# Tuning a nanobody against ribosome-binding factor A

The target is ribosome-binding factor A from Blattabacterium cuenoti, possibly a single domain of it: MNVLKKKKLLSILYIEMSQILNEDMRNNYCIQNLKNVIVTLIKIDMSSDINSMKIYIKIYPIFDKKIENFIVLRSNIYRKLLSKNLRYYVKKIPKLYFHVFNN

The starting nanobody is: DVQLQESGGGSVQAGGSLTLSCTASGLTLGLPVMGWYRQAPGKERELIATINLGGNTYYKDSVQGRFIITRDNTGDNTKSTVTLQMNRLKPEDTAVYYCNTIDALTGKETWGQGTRVTVSS

Computed backbone of the complex, before any changes:
């Protein structure tokens, strides 16, 4: 994949993954657990072969290990949602690896 | 480098309203999150509101229902503006208000210079 196509794909993945995380956290964690938090996608690092991507996220107002675990366990759900939205751009959705900033 | 420019601070009587604005420029991607912190004299800087790229918001309990954070994400990914509408202001809201963001390329925080808000009783 050339540099321009990779840059366009990263932009689309960034927006789509951000929306997926926002909706999933609101509907399937925060409402059910009465939590006043947001999860924010900070950046995506994609491997050169497009087989994997590292997703960097931050939790506001403060880091919460239970939220990190929730997100990590739902990786396959997120891949399925991305697959529905991105079939025009990739043959296969990369495997997702999460890094949650702890501050 | 991301640059932040804040405006809208000033003096107001208790019960009044102010609108703060923060414009971020120098971006290659949209900002993942923009937020407002404040620091009252003798106190630590505290997070009061944030809004992420997808529009989800966080509010500190002391400002919930009185402050509204909104974000104007224009089609130009190099510029973004966030607004903090502050209503029903109280003397305890007196502080220097700082805009904050994270650079999507580096993951590093960037801060504005601050804008002073004074609420007199």
């Amino acid at each position: 994949m050339n540099v321009l196509k990779k840059k366009k794909l990263l932009s689309i993945l960034y927006i789509e993954m951000s929306q997926i995380l926002n909706e999933d956290m609101r509907n399937n964690y925060c409402i059910q657990n009465l939590k006043n938090v947001i999860v924010t996608l900070i950046k995506i690092d994609m491997s050169s072969d497009i087989n994997s991507m590292k997703i960097y996220i931050k939790i506001y107002p403060i880091f919460d290990k239970k939220i990190e675990n929730f997100i990590v366990l739902r990786s396959n759900i997120y891949r399925k949602l991305l697959s529905k939205n991105l079939r025009y751009y990739v043959k296969k959705i990369p495997k997702l690896y999460f890094h949650v900033f702890n501050n | 480098d991301v640059q932040l420019q804040e405006s809208g601070g000033g003096s107001v009587q208790a019960g009044g309203s102010l609108t703060l604005s923060c414009t971020a420029s120098g971006l290659t991607l949209g900002l993942p999150v923009m937020g407002w912190y404040r620091q009252a004299p003798g106190k630590e800087r505290e997070l009061i509101a944030t809004i992420n790229l997808g529009g989800n918001t966080y509010y500190k309990d002391s400002v919930q229902g009185r402050f509204i954070i909104t974000r104007d994400n224009t089609g130009d990914n190099t510029k973004s503006t966030v607004t903090l509408q502050m209503n029903r202001l109280k003397p305890e809201d007196t502080a220097v208000y700082y805009c904050n963001t994270i650079d999507a390329l580096t993951g590093k925080e960037t801060w504005g210079q601050g804008t002073r808000v004074t609420v007199s009783s």

The target site spans a helix bearing Tyr14 and Asn22, strands bearing Ile38, Thr40, Ile42, Lys58 and Tyr60, and neighboring loops with Asn36 and Pro61. The nanobody meets it mostly through CDR2, with help from CDR1, CDR3 and the framework. Numbering runs sequentially along each chain rather than following an antibody scheme.

All structures and binding effects here are computed, not measured. Each variant mutates the parent, the best nanobody so far, and is compared with it.

## 1. Val33Leu + Leu105Arg

This pair is predicted to be very harmful. In CDR1, leucine sits against target Thr40 and Tyr60 just as valine does, while CDR3 position 105 only grazes target Lys43 either way. Nanobody Ile102 even gains a contact with Tyr60, so the contacts don't explain the drop.

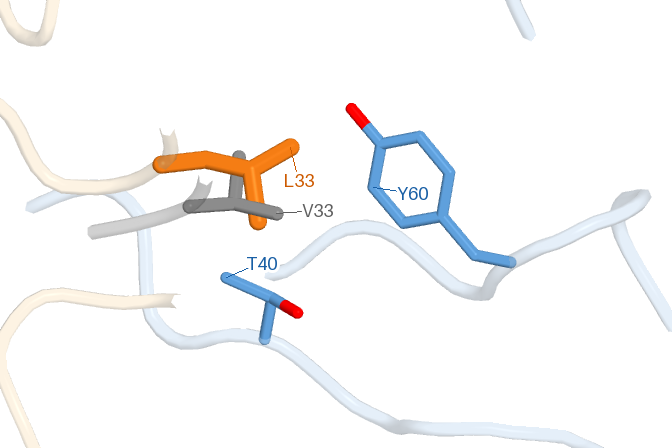
Val33Leu beside target Thr40 and Tyr60, with the old side chain gray, the new one orange and target residues blue. Dashes in these pictures mark polar contacts in a single prediction; a bond that most other predictions lack is treated as absent in the text.

## 2. Thr50Ala + Gly54Val

These CDR2 mutations rank better and become the parent. Gly54 hardly reaches the target, whereas valine rests against Ser18 and Gln19 on its helix, plausibly burying more surface. Ala50 gives up threonine's contact with target Tyr60, but framework Leu47 picks that ring up. Nanobody Asn56 trades a hydrogen bond to target Arg26 for one to the Asn22 side chain.

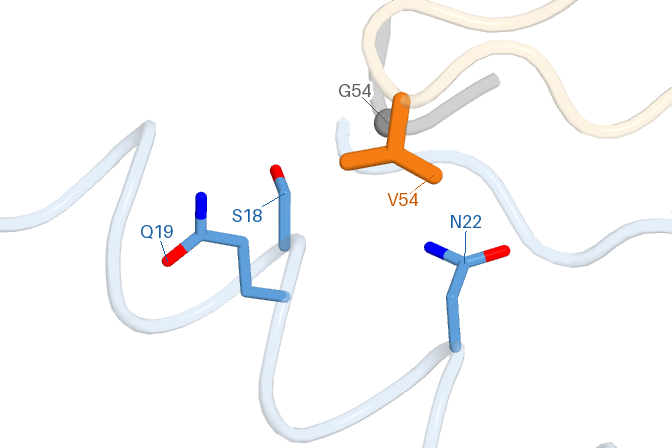
Gly54Val with target Ser18, Gln19 and Asn22.

## 3. Val54Asp + Asp103Lys

The combination is predicted to be harmless but no advance, so the parent stays. Asp54 replaces valine's packing with a hydrogen bond to target Asn22, and nanobody Leu53 slips off target Tyr14. Gains and losses may cancel. The reversed charge at CDR3 position 103 finds no partner.

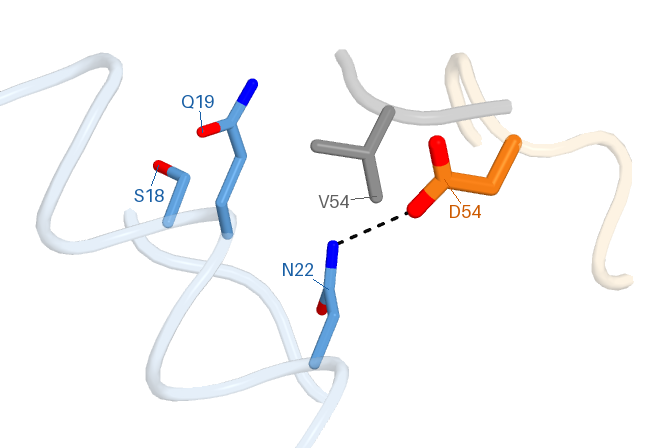
Val54Asp with target Ser18, Gln19 and Asn22.

## 4. Val33Phe + Ile51Gln + Tyr58Glu

This variant ranks far worse, and its binding mode is uncertain. In the parent, CDR2's Tyr58 lies across target Asn36, Ile38 and Pro61, a largely nonpolar patch that probably suits a ring better than a carboxylate. Phe33 may also crowd target Tyr60. Ile51 has no stable target contact to lose.

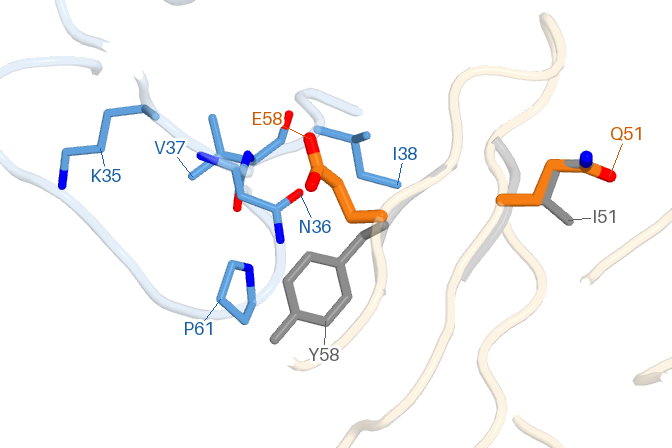
Tyr58Glu and Ile51Gln laid onto the parent's pose, with target Asn36, Ile38 and Pro61.

## 5. Asn52Ile + Tyr59His + Glu109Asn

Together these are predicted to be very harmful. In CDR2, position 52 shifts from target Thr40 to Ile38, and position 59 loses its backbone hydrogen bond to target Asn36. CDR3's Asn109 drops glutamate's glancing contact with target Lys58. Contacts break and form elsewhere too, suggesting that the whole nanobody sits differently.

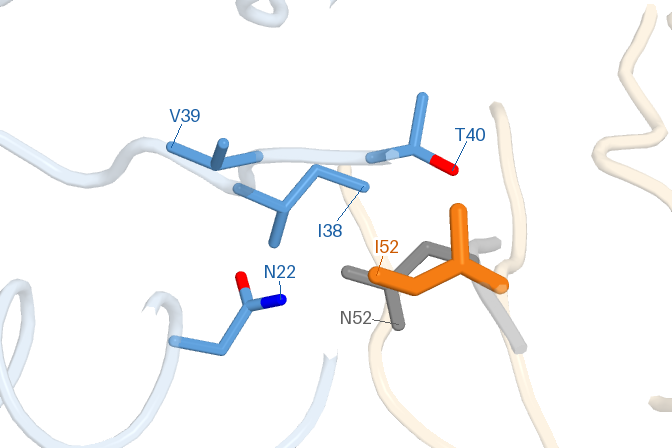
Asn52Ile with target Asn22, Ile38, Val39 and Thr40.

## 6. Leu53Val + Tyr58Arg + Glu109Gly

The trio ranks far worse and yields no reliable complex. Valine shortens the CDR2 side chain that leans on target Tyr14, arginine puts a flexible cation where the Tyr58 ring lies, and glycine removes the acid near target Lys58. Any of these could matter.

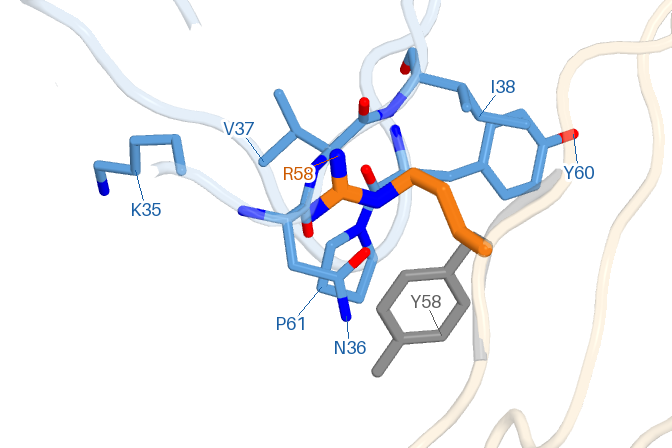
Tyr58Arg laid onto the parent's pose, with target Asn36, Ile38 and Pro61.

## 7. Ala50Tyr + Tyr58Gln

Moving tyrosine within CDR2 is predicted to be very harmful, leaving the pose in doubt. Ala50 only brushes target Ile38, but that need not mean a ring fits there. Glutamine, meanwhile, offers target Ile38 and Pro61 less nonpolar surface than Tyr58.

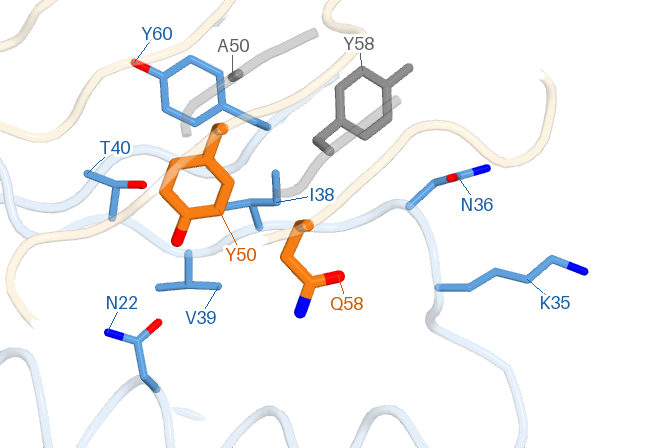
Tyr58Gln and Ala50Tyr with target Asn36, Ile38, Thr40 and Tyr60.

## 8. Leu29Arg + Asn52Leu + Asp103Glu

This set ranks far worse, with no dependable placement on the target. In the parent, CDR1's Leu29 makes no lasting contact and Asp103 just skims target Ile42. Asn52 rests on target Thr40, among polar groups that leucine cannot hydrogen-bond with, though Arg29 could also disturb its own loop.

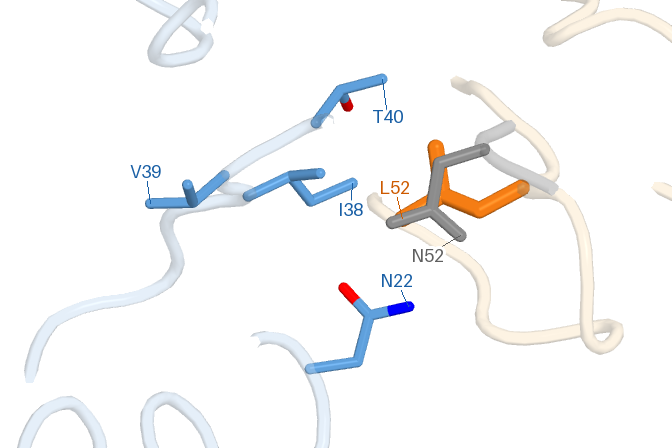
Asn52Leu with target Asn22, Ile38, Val39 and Thr40.

## 9. Leu31Ile + Asn52Asp + Tyr58Glu

The predicted effect is very harmful, and no clear pose emerges. CDR1's Leu31 has no regular partner in the parent. The other mutations bring negative charges to uncharged surface around target Thr40 and Ile38, where shedding water is probably costly.

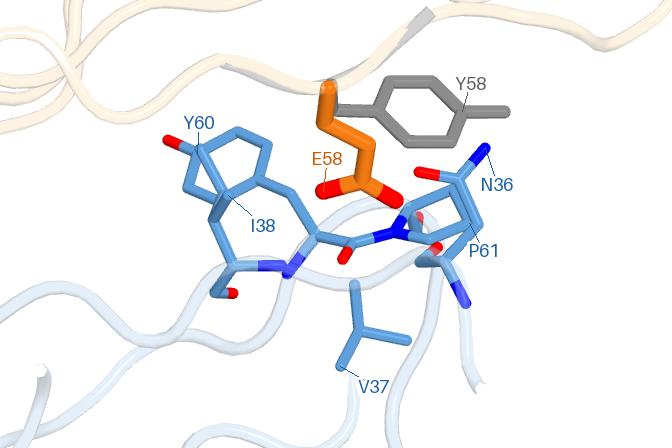
Tyr58Glu laid onto the parent's pose, with target Asn36, Ile38 and Pro61.

## 10. Asn52Asp + Ala104Tyr

This variant ranks far worse, its docking unresolved. Tyr58 is intact, so other changes can also unsettle the model. Aspartate lacks asparagine's side-chain hydrogen-bond donor, and tyrosine adds considerable bulk where CDR3's Ala104 grazes target Ile42.

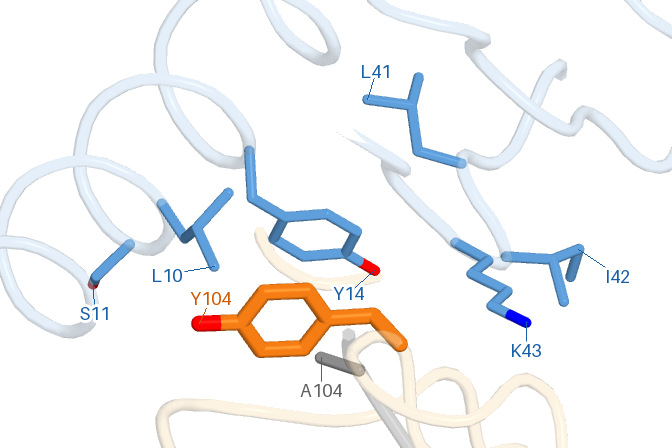
Ala104Tyr with target Tyr14, Ile42 and Lys43.

## 11. Tyr58Arg + Leu105Phe + Glu109Arg

These mutations are predicted to be very harmful and give no trustworthy pose. Besides removing the Tyr58 ring, they put a positive charge near target Lys58, which may repel it. Phe105 enlarges a residue that only skirts target Lys43 in the parent.

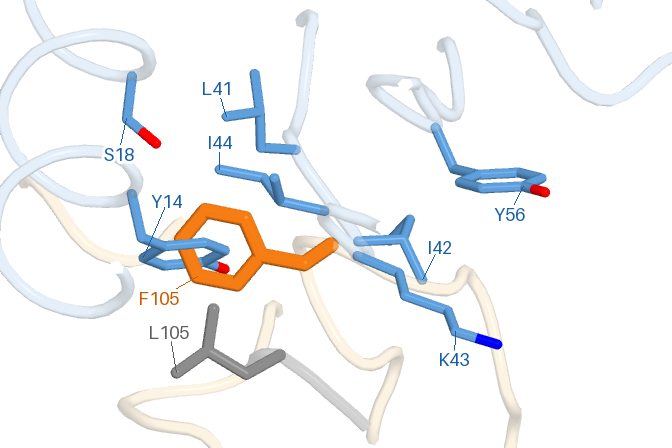
Leu105Phe laid onto the parent's pose, with target Tyr14, Ile42 and Lys43.

## 12. Tyr58Thr + Thr106Tyr

The pair ranks worse. Thr58 still touches target Asn36 and Ile38 and adds hydrogen bonds to Asn36, but it no longer reaches Pro61. Nanobody Leu47 and Asn52 also lose packing, and CDR3's new Tyr106 merely brushes target Lys43. The added polar bonds apparently do not repay the lost coverage.

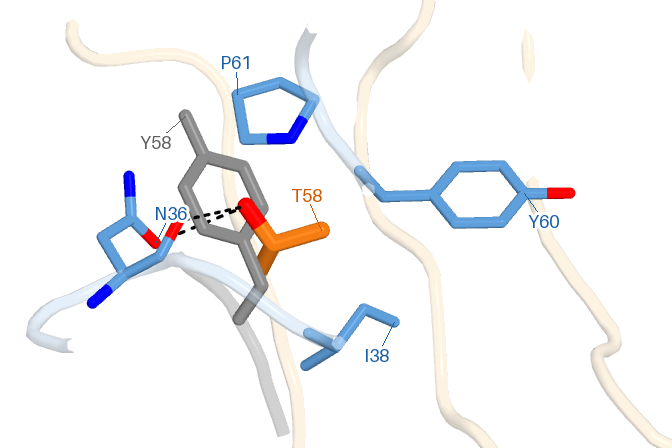
Tyr58Thr with target Asn36, Ile38, Tyr60 and Pro61.

## 13. Val33Asn + Ala104Leu

This combination ranks far worse, with the complex poorly defined. Asparagine puts a polar amide where valine nestles against target Thr40 and Tyr60, and leucine needs more room beside target Ile42. With the Leu33 and Phe33 variants, this hints that valine's compact shape matters.

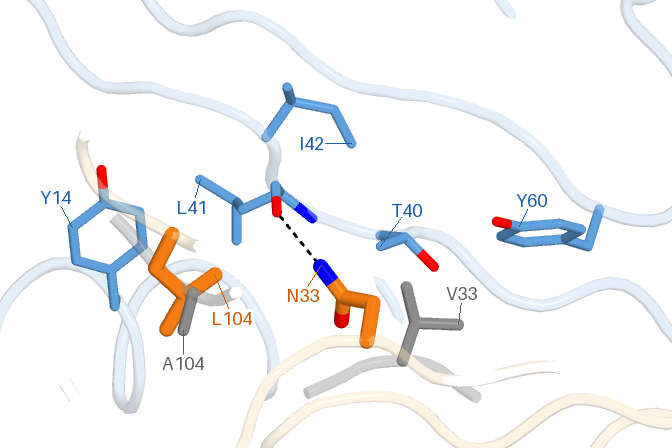
Val33Asn and Ala104Leu with target Tyr14, Thr40, Ile42 and Tyr60.

## 14. Asn52Gln + Leu53Ile + Asn56Gly

These CDR2 mutations are predicted to be helpful and form the new parent. Where Asn52 only rests on target Thr40, the longer Gln52 also meets Ile38 and hydrogen-bonds to Thr40 and the Val39 backbone. Ile53 keeps the contact with target Tyr14, while Gly56 surrenders a hydrogen bond to target Asn22. Glutamine's reach is a plausible explanation, though it is not tested alone.

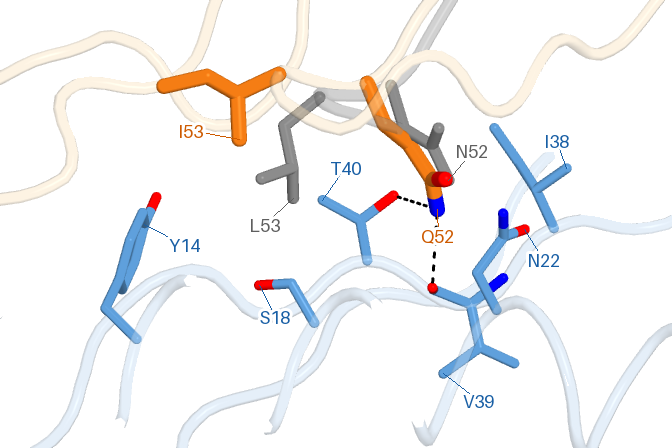
Asn52Gln and Leu53Ile with target Tyr14, Ile38, Val39 and Thr40.

## 15. Thr28Ile + Ala104Gly

The variant ranks better and takes over as parent. CDR1 position 28 makes no consistent target contact before or after. Gly104 still skims target Ile42 and Lys43 but loses alanine's faint contact with Tyr14. Glycine may let CDR3 settle more comfortably, but the contacts offer no clear reason.

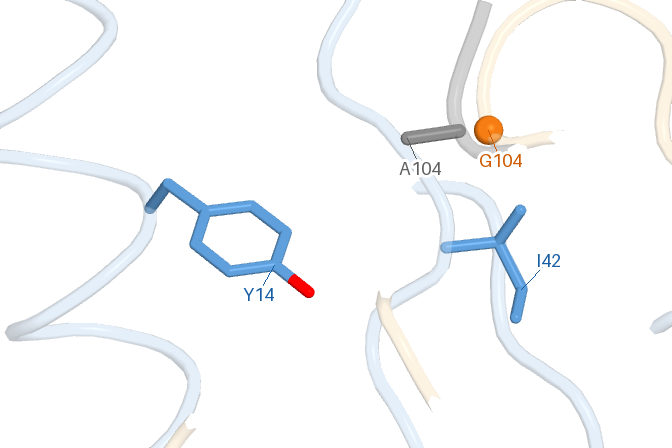
Ala104Gly with target Tyr14 and Ile42.

## 16. Val54Gln + Ile102Met + Gly104Gln

These larger residues are predicted to be harmful. Each extends its contacts: Gln54 hydrogen-bonds to the target's Ile15 backbone, Met102 reaches beyond target Ile42 to Lys58 and Phe101, and Gln104 hydrogen-bonds to target Tyr14. However, nanobody Pro32 leaves Ile42, and Gln52 loses Ile38 and its Val39 bond. The new contacts seem to displace more useful ones.

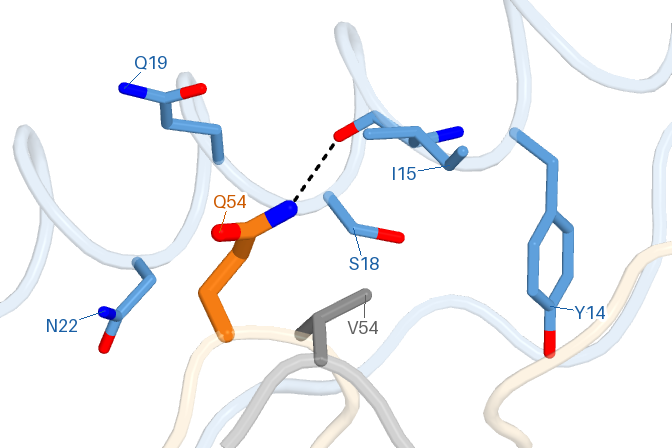
Val54Gln with target Ile15, Ser18 and Gln19.

## 17. Ile53Ala + Gly104Asn

This pair ranks worse, and the parent stands. Alanine loses isoleucine's contact with target Tyr14, and Asn104 meets that ring instead. Nanobody Ile28 gains contacts with target Lys7, but Pro32 comes off target Ile42 and Leu105 loses a backbone hydrogen bond to target Lys43. A side chain at 104 may push these loops off the strand.

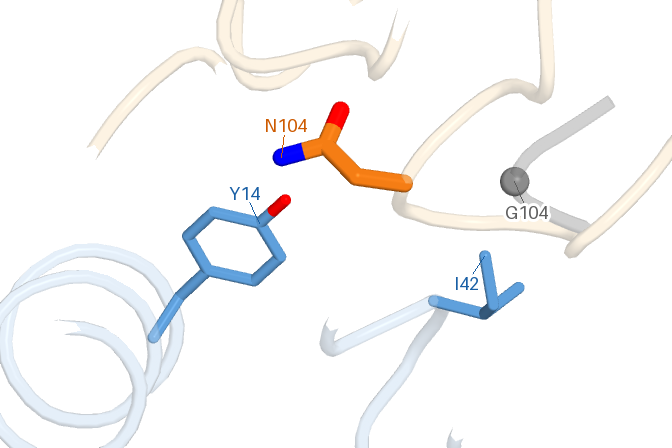
Gly104Asn with target Tyr14 and Ile42.

## 18. Pro32Ile + Ala50Met + Tyr58Ser

The changes are predicted to be very harmful, and the model settles on no convincing pose. Serine is probably too small to span target Asn36, Ile38 and Pro61 as Tyr58 does. Methionine adds bulk near Ile38, and Ile32 replaces a rigid CDR1 proline that sits against target Ile42.

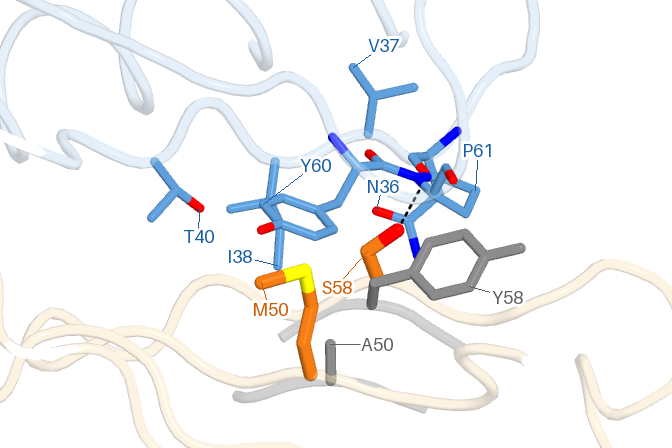
Tyr58Ser and Ala50Met with target Asn36, Ile38, Tyr60 and Pro61.

## The final design

The best design is variant 15, carrying Thr28Ile + Thr50Ala + Asn52Gln + Leu53Ile + Gly54Val + Asn56Gly + Ala104Gly. It ranks far better than the start, and its interface is predicted with confidence.

Its sequence is: DVQLQESGGGSVQAGGSLTLSCTASGLILGLPVMGWYRQAPGKERELIAAIQIVGGTYYKDSVQGRFIITRDNTGDNTKSTVTLQMNRLKPEDTAVYYCNTIDGLTGKETWGQGTRVTVSS

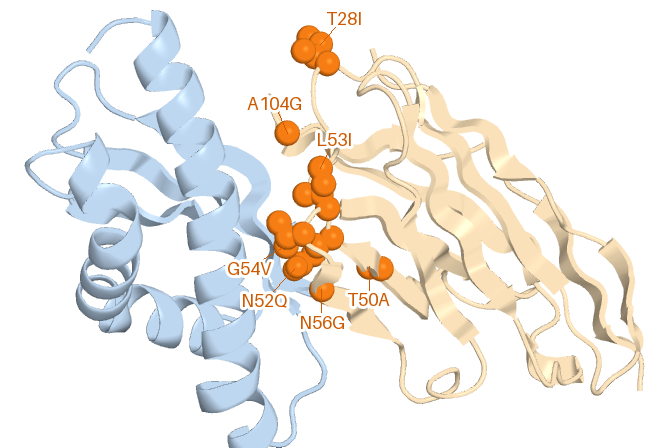
The final complex, with the target pale blue, the nanobody pale orange and side chains that differ from the start as orange spheres.

## What this target wants

Since mutations always come in groups, single-position preferences are inferences. The predictions favor a ring at nanobody position 58: Tyr58 covers target Asn36, Ile38 and Pro61, and every variant replacing it ranks worse. They also favor Gln52, a long, neutral amide that hydrogen-bonds to target Asn22, Thr40 and the Val39 backbone.

Around these, the preferred nanobody residues are modest and nonpolar: Val33 on target Thr40 and Tyr60, Leu47 on Tyr60 and Pro61, Pro32 and Ile102 on Ile42, and Ile53 on Tyr14. Val54 rests on target Ser18, though aspartate appears tolerable there. At the edges, nanobody Tyr59 and Asp61 hydrogen-bond to target Asn36, the Leu105 backbone bonds to target Lys43, and Glu109 forms a salt bridge with target Lys58.

The predictions argue against charge at 52 or 58, purely hydrophobic residues at 52, replacing Val33 or Glu109, and bulk at 50 or 104. Extra contacts do not seem to pay when they dislodge existing ones on the target's strands.